Scientist: The target, an RNA polymerase sigma-70 factor from Phocaeicola, presents helices on which oily side chains lie among charged ones. How can a 68-residue minibinder cover the former while accommodating the latter?

The target sequence is: MNLNDNRLIIKTLRSGDQKVFSLVYASYYKPLCLFCSSYVSLEEAEEIVQDLMMYVWEKRESLVEDLSLKSFLFTSVRNRALNSITRSHITRQVYEEYQSQQLKSLPALDSCYSTELFNAYMEALHALPKEQQKVYVMSRYKQLTHKEIADTLEVSVQTVNYRIGKALQFFRIRLKDFCLK

The starting binder is: MSKEDFIILINFLKTLGEVFAGDSEEAPDFLELIDLLSEEAESPDEFTEAIRILERALLNVFRRVRSR

In silico complex, binder last:
Amino acid sequence: MNLNDNRLIIKTLRSGDQKVFSLVYASYYKPLCLFCSSYVSLEEAEEIVQDLMMYVWEKRESLVEDLSLKSFLFTSVRNRALNSITRSHITRQVYEEYQSQQLKSLPALDSCYSTELFNAYMEALHALPKEQQKVYVMSRYKQLTHKEIADTLEVSVQTVNYRIGKALQFFRIRLKDFCLK
Amino acid sequence: MSKEDFIILINFLKTLGEVFAGDSEEAPDFLELIDLLSEEAESPDEFTEAIRILERALLNVFRRVRSR
């Protein structure tokens, strides 16, 4: 089943295909939990996402074929998370104060630290050895598969995998001090 | 933000996930979240929001990896 074929996924879910539901669950559950954890705790996010996935299964026959499943899942998770915050107003205020105290000891990714880390990434990208830089750019910015890169450069897929791994190791070394903050 | 800046930042975040959490159970989940949000975002405001969500999600992944 191709998860990129939204209309087929919806049609198959409506018919009660448990294998398709399991594939949808496996594909979306953990990413949705990470998304939801931007609003609430991870434990609460897991409850919200699990409840949403059960709702999708229970109401599968009511799904509209034009429905974007991805958009519906992310919108529904956000709405349920916001409702949970409203119901837990007092608890949320205490939780935000606790998180603020812990964040004082952790690096922030969304301000000056994000800019510094981004600049370091761009500097490391330009400093990569040329063969590693080429495969990294082809993979990330030209969206070529490792097989397509291997064919284009006339090397083995094994060589492409090796060069990507070396590029990631290069980034780890150059960026390690940002991670420890 | 522009779509060009969004693409640059998306690839930056993908690399951070691969570099800092690549061996963890959470890394595939984070990379999948990037793909899902990048397909959903269509406007400059949505690009900006997606990046902020991904930055927070990456921080949560770091917390879990560091706690081990």

Colleague: All structures and binding outcomes here are computed, not measured. Every substitution is in the binder, and each variant is compared with its parent sequence, the best design so far.

Scientist: Does Leu36Pro/Leu58Gln favour binding or disfavour it?

Colleague: It strongly disfavours predicted binding. Leu36, in binder helix 2, rests against target Tyr28, Pro31, Lys70 and Phe74, while Leu58 has no steady partner. The variant cannot be placed reliably, perhaps because proline distorts the helix.

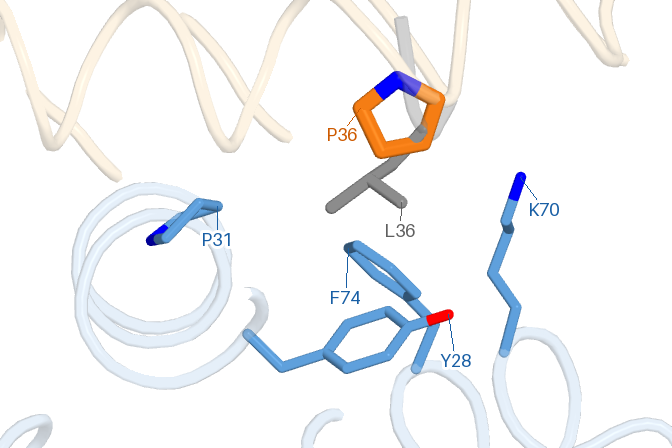
Leu36Pro overlaid on the parent's pose, with the old side chain gray, the new orange, and target Tyr28, Pro31, Lys70 and Phe74 blue. Dashes in these pictures mark polar contacts in a single prediction; the discussion ignores those that don't recur across predictions.

Scientist: Is Asp29Ala/Glu55Ser a poorer binder than the parent sequence?

Colleague: No, it is predicted to bind better and becomes the parent. Ala29 keeps the contact with target Lys30. In helix 3, Ser55 still touches target Leu109, and adds hydrogen bonds to Tyr113 and the Asp110 backbone. A smaller residue may let that loop approach, though either substitution could be responsible.

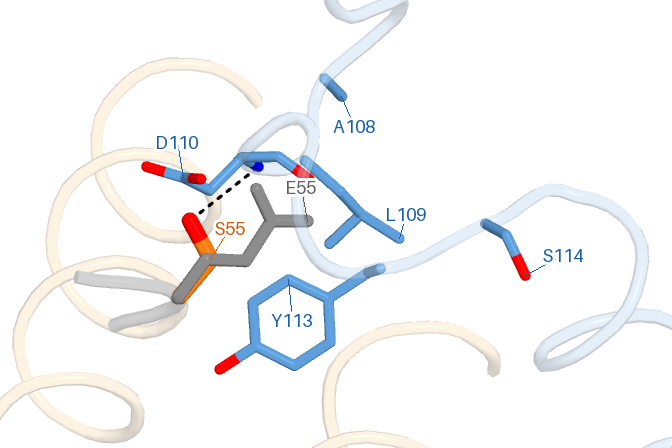
Glu55Ser beside target Leu109, Asp110 and Tyr113.

Scientist: Which better describes Lys14Arg, a stronger binder or a weaker one?

Colleague: Neither; modelled binding is equivalent, so the parent stays. Both side chains put a positive charge on helix 1 beside the target's positive Arg140.

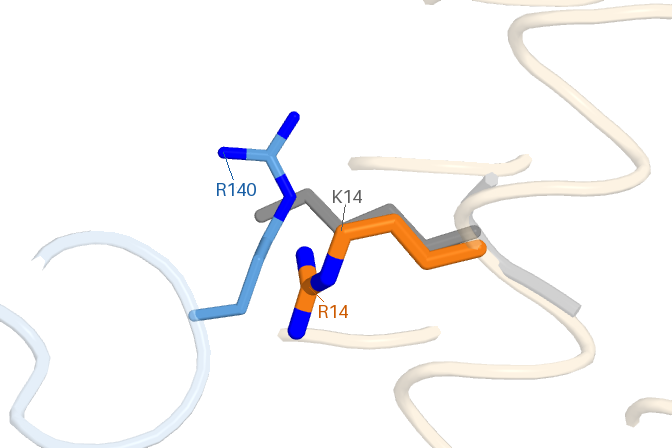
Lys14Arg beside target Arg140.

Scientist: Does Phe12Tyr/Lys14Pro disrupt association?

Colleague: Yes, severely, in the prediction, leaving no dependable pose. Binder Phe12 sits among target Leu109, Tyr113, Leu117, Phe118 and Tyr121. Burying a hydroxyl there may be costly, and proline may bend helix 1.

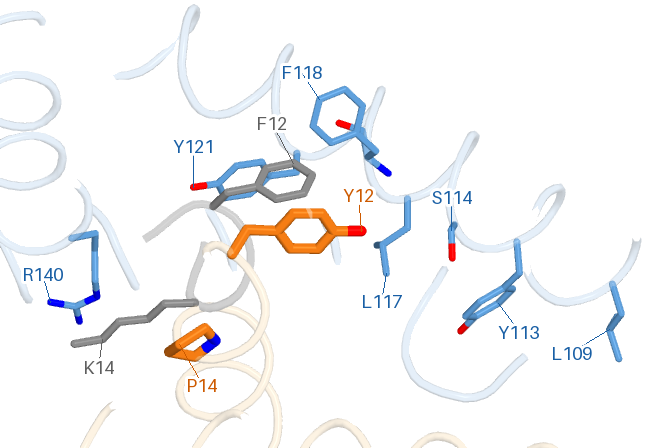
Phe12Tyr/Lys14Pro with target Leu117, Phe118, Tyr121 and Arg140.

Scientist: What does Glu18Trp/Leu58Ala do to the interaction?

Colleague: Nothing notable is predicted, and neither is kept. Trp18 trades glutamate's salt bridge with target Arg140 for packing and backbone hydrogen bonds at Leu168 and Arg172, possibly an even exchange. Ala58 only grazes target Tyr113, which leucine leans on.

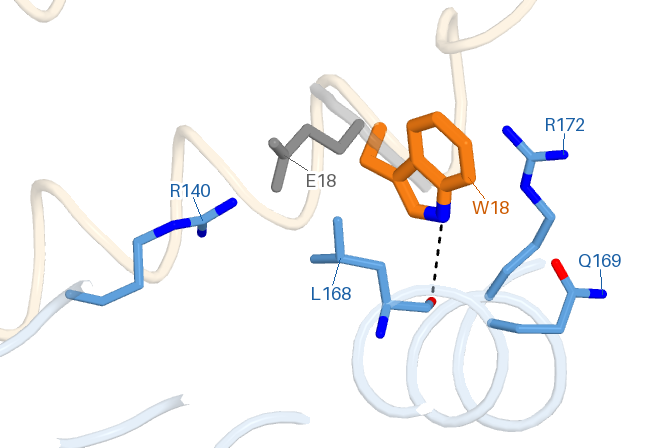
Glu18Trp with target Arg140, Leu168 and Arg172.

Scientist: Does Val19Trp/Leu36Pro favour binding or disfavour it?

Colleague: It heavily disfavours computed binding, and no clear arrangement emerges. Binder Val19 fits against target Phe171 and Arg172, where tryptophan may be too bulky, but the recurring Leu36Pro could explain the loss by itself.

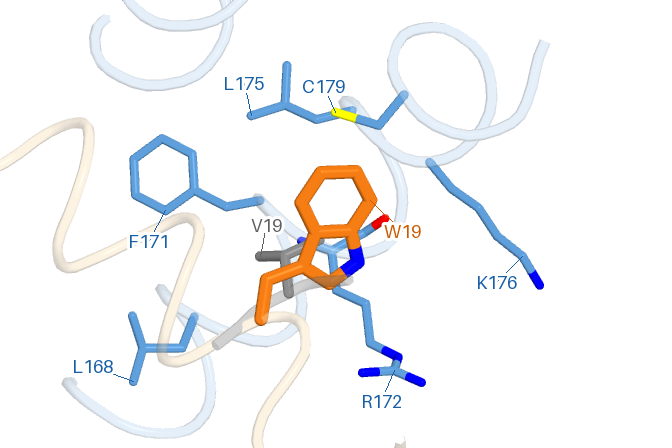
Val19Trp near target Leu168, Phe171 and Arg172.

Scientist: Is Phe12Asn/Phe20Met/Arg64Tyr a poorer binder than the parent sequence?

Colleague: Yes, far poorer by prediction, with no trustworthy placement. Small, polar asparagine probably cannot replace the Phe12 ring. The contacts of binder Phe20 with target Leu175 and binder Arg64 with target Leu42 are also at stake, so the cause is uncertain.

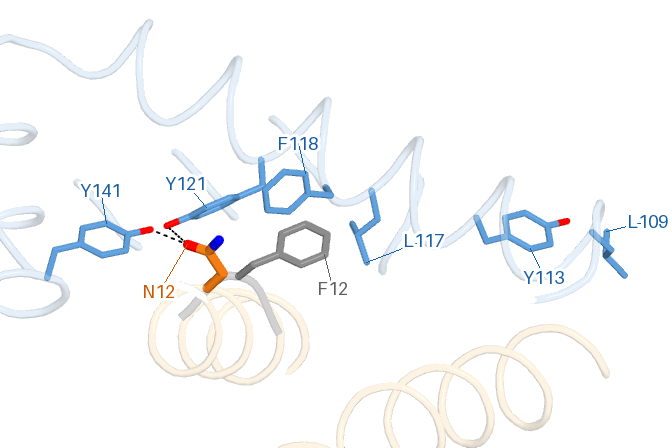
Phe12Asn among target Leu117, Phe118 and Tyr121.

Scientist: Is Ile8Met/Arg64Lys stronger or weaker?

Colleague: Neither; it is expected to bind equivalently and is set aside. Met8 keeps target Phe118 and reaches Met122, while Lys64 exchanges packing against target Leu42 for a salt bridge with Glu46. New contacts need not bring a net gain.

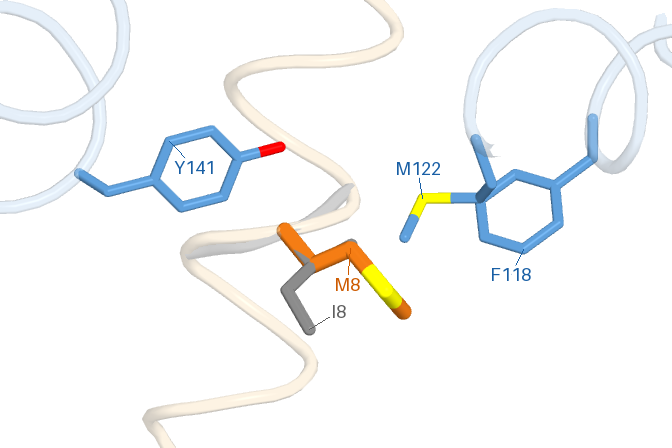
Ile8Met with target Phe118 and Met122.

Scientist: Does Phe12Trp/Glu32Met/Asn60Asp disrupt association?

Colleague: Yes, modelled association suffers greatly, and the pose is unresolved. Tryptophan may overfill the space around binder Phe12. The other changes alter Glu32, which touches target Pro31, and remove the amide donor of Asn60, which hydrogen-bonds to target Ser37.

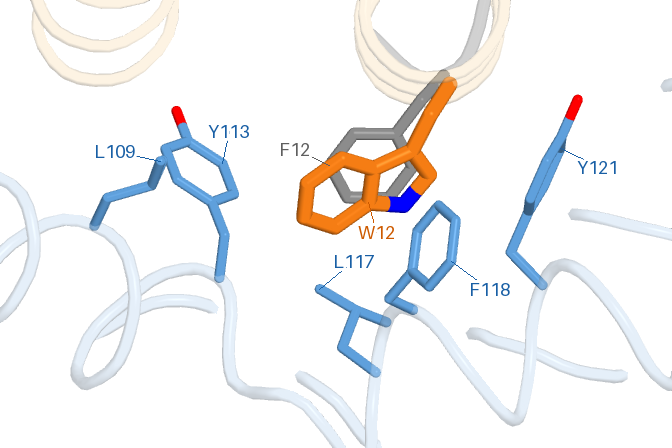
Phe12Trp among target Leu117, Phe118 and Tyr121.

Scientist: Say what Asp35Phe/Leu36Ala does to the interaction.

Colleague: It loosens the predicted interaction sharply, with no reliable pose. Binder Asp35 only brushes target Lys70, so the likelier cause is losing leucine's reach to target Tyr28, Pro31 and Phe74, although the added phenylalanine may contribute.

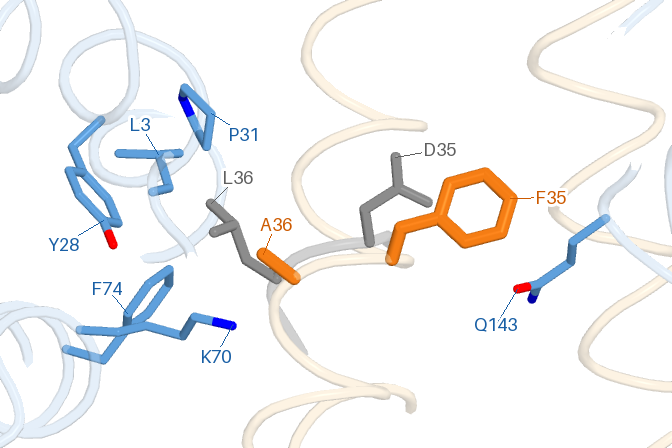
Asp35Phe/Leu36Ala overlaid on the parent's pose, near target Tyr28, Pro31, Lys70 and Phe74.

Scientist: Does Val19Lys/Glu25Trp/Glu39Phe favour binding or disfavour it?

Colleague: It greatly disfavours modelled binding, and placement becomes uncertain. Lys19 would bring charge against target Phe171, and Phe39 cannot keep glutamate's salt bridge to target Lys70. Glu25, in a binder loop, hardly meets target Lys30.

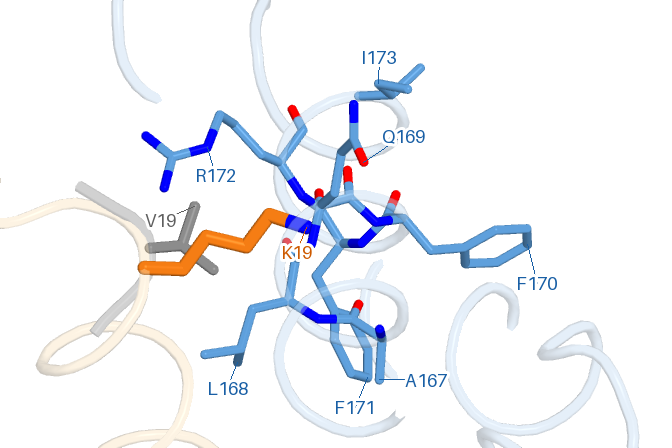
Val19Lys overlaid on the parent's pose, near target Leu168, Phe171 and Arg172.

Scientist: Is Ile8Thr/Ser55Glu/Arg64Leu a poorer binder?

Colleague: No, an equivalent one by prediction, so the parent stands. Thr8 and Leu64 retain target Phe118 and Leu42, respectively. Glu55 loses serine's hydrogen bonds to the target loop, suggesting that they are dispensable or compensated here.

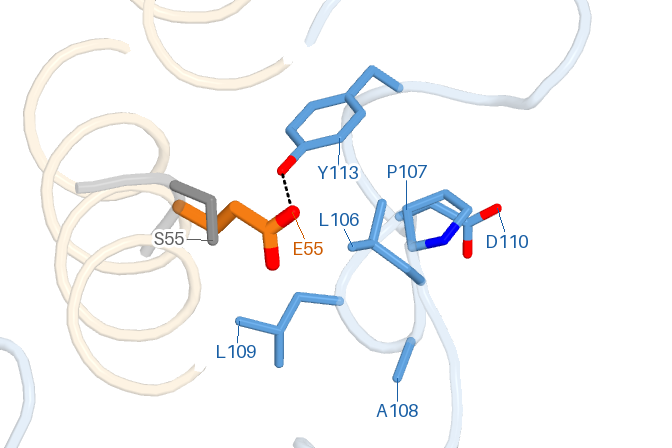
Ser55Glu beside target Leu109, Asp110 and Tyr113.

Scientist: Which describes Val19Pro/Asp35Glu, stronger or weaker?

Colleague: Much weaker, as computed, without a settled pose. Asp35Glu is a mild change at the interface's edge. Proline is more suspect, since it may distort helix 1 where the Val19 backbone hydrogen-bonds to target Arg172.

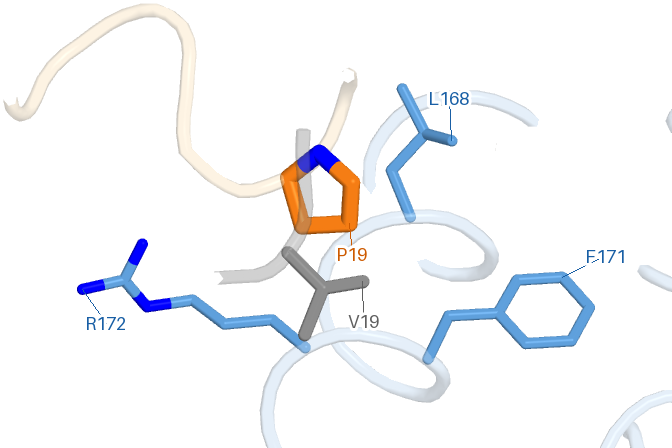
Val19Pro with target Leu168, Phe171 and Arg172.

Scientist: Does Lys14Glu disrupt association?

Colleague: No, predicted association is promoted, and this becomes the parent. Glu14 still lies against target Arg140, plausibly relieving repulsion, although no salt bridge appears. Elsewhere, binder Leu59 gains contacts with target Tyr113 and Lys181.

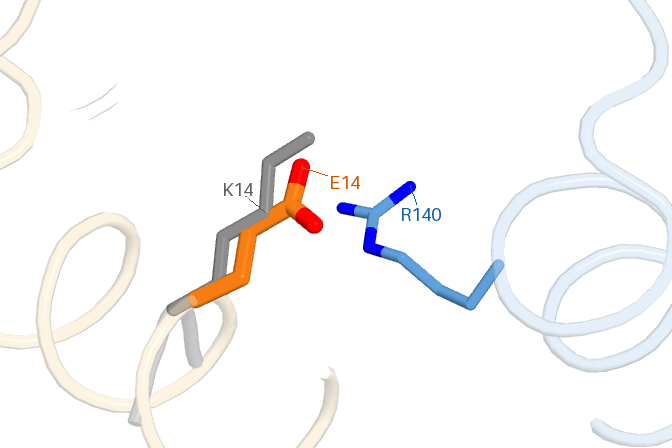
Lys14Glu beside target Arg140.

Scientist: What does Ile8Val/Leu9Arg/Glu14Arg do to the interaction?

Colleague: It tightens the modelled interaction, and all three carry forward. Val8 touches target Met122 as well as Phe118, while Arg9 keeps target Phe118 but leaves Leu109. Binder Phe20 gains target Arg172 and Cys179. Yet Arg14 restores the like charge near target Arg140, so the contacts explain this only partly; better packing may outweigh it.

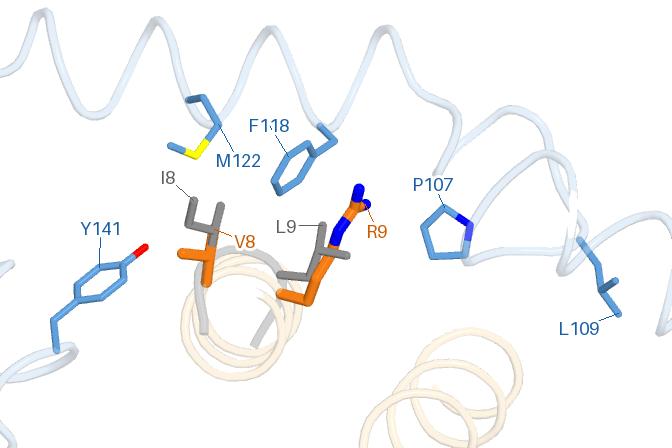
Ile8Val/Leu9Arg with target Leu109, Phe118 and Met122.

Scientist: Does Leu36Tyr/Arg56Lys favour binding or disfavour it?

Colleague: It favours predicted binding, and both are kept. Tyr36 holds target Lys70 and Phe74 but leaves Tyr28. Lys56 stays against target Ser38 without arginine's hydrogen bond, and binder Glu39 loses its salt bridge. A ring may suit target Phe74 and the lysine's hydrocarbon stem, but the contacts, mostly losses, do not explain the gain.

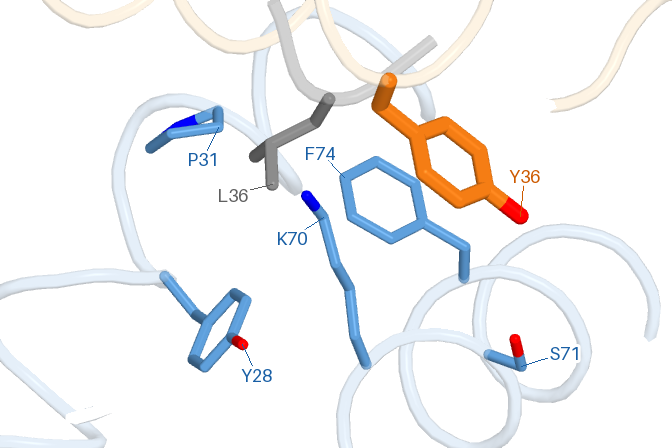
Leu36Tyr near target Tyr28, Lys70 and Phe74.

Scientist: Is Val19Ala/Glu32Ile a poorer binder than the parent sequence?

Colleague: Yes, it is predicted to be poorer and is dropped. Ala19 keeps the backbone hydrogen bond to target Arg172 but loses valine's packing against Leu168, Phe171 and Arg172. Ile32 still meets target Pro31, making the lost bulk at 19 the likelier cause.

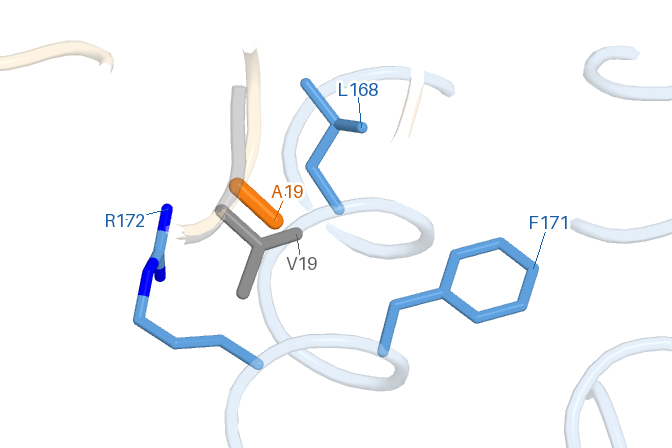
Val19Ala with target Leu168, Phe171 and Arg172.

Scientist: Which design is best overall?

Colleague: The one carrying Ile8Val/Leu9Arg/Lys14Arg/Asp29Ala/Leu36Tyr/Glu55Ser/Arg56Lys, predicted to bind far better than the start, with a confidently modelled interface.

Its sequence is: MSKEDFIVRINFLRTLGEVFAGDSEEAPAFLELIDYLSEEAESPDEFTEAIRILSKALLNVFRRVRSR

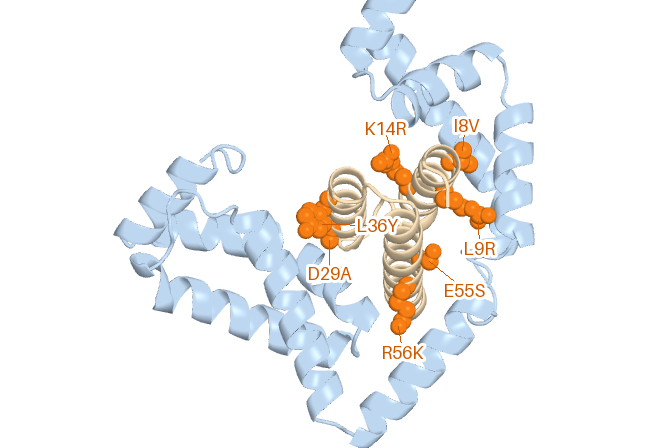
The final complex, with the target pale blue, the binder pale orange and substituted side chains as orange spheres.

Scientist: What does this target want from a binder?

Colleague: The predictions favour hydrophobic anchors bordered by polar contacts. On helix 1, that means phenylalanine at 12 against target Leu117, Phe118 and Tyr121, and valine at 19 against target Leu168 and Phe171. On helix 2, it means a sizeable leucine or tyrosine at 36 against target Lys70 and Phe74. Binder Thr15 and Asn60 hydrogen-bond to target Tyr136 and Ser37, respectively, while binder positions 8, 14 and 64 accept varied side chains.

The predictions argue against proline in these helices, replacing Phe12, and shrinking 19 or 36, and probably against charge at 19. Those substitutions all come with others, so each position's preference remains an inference.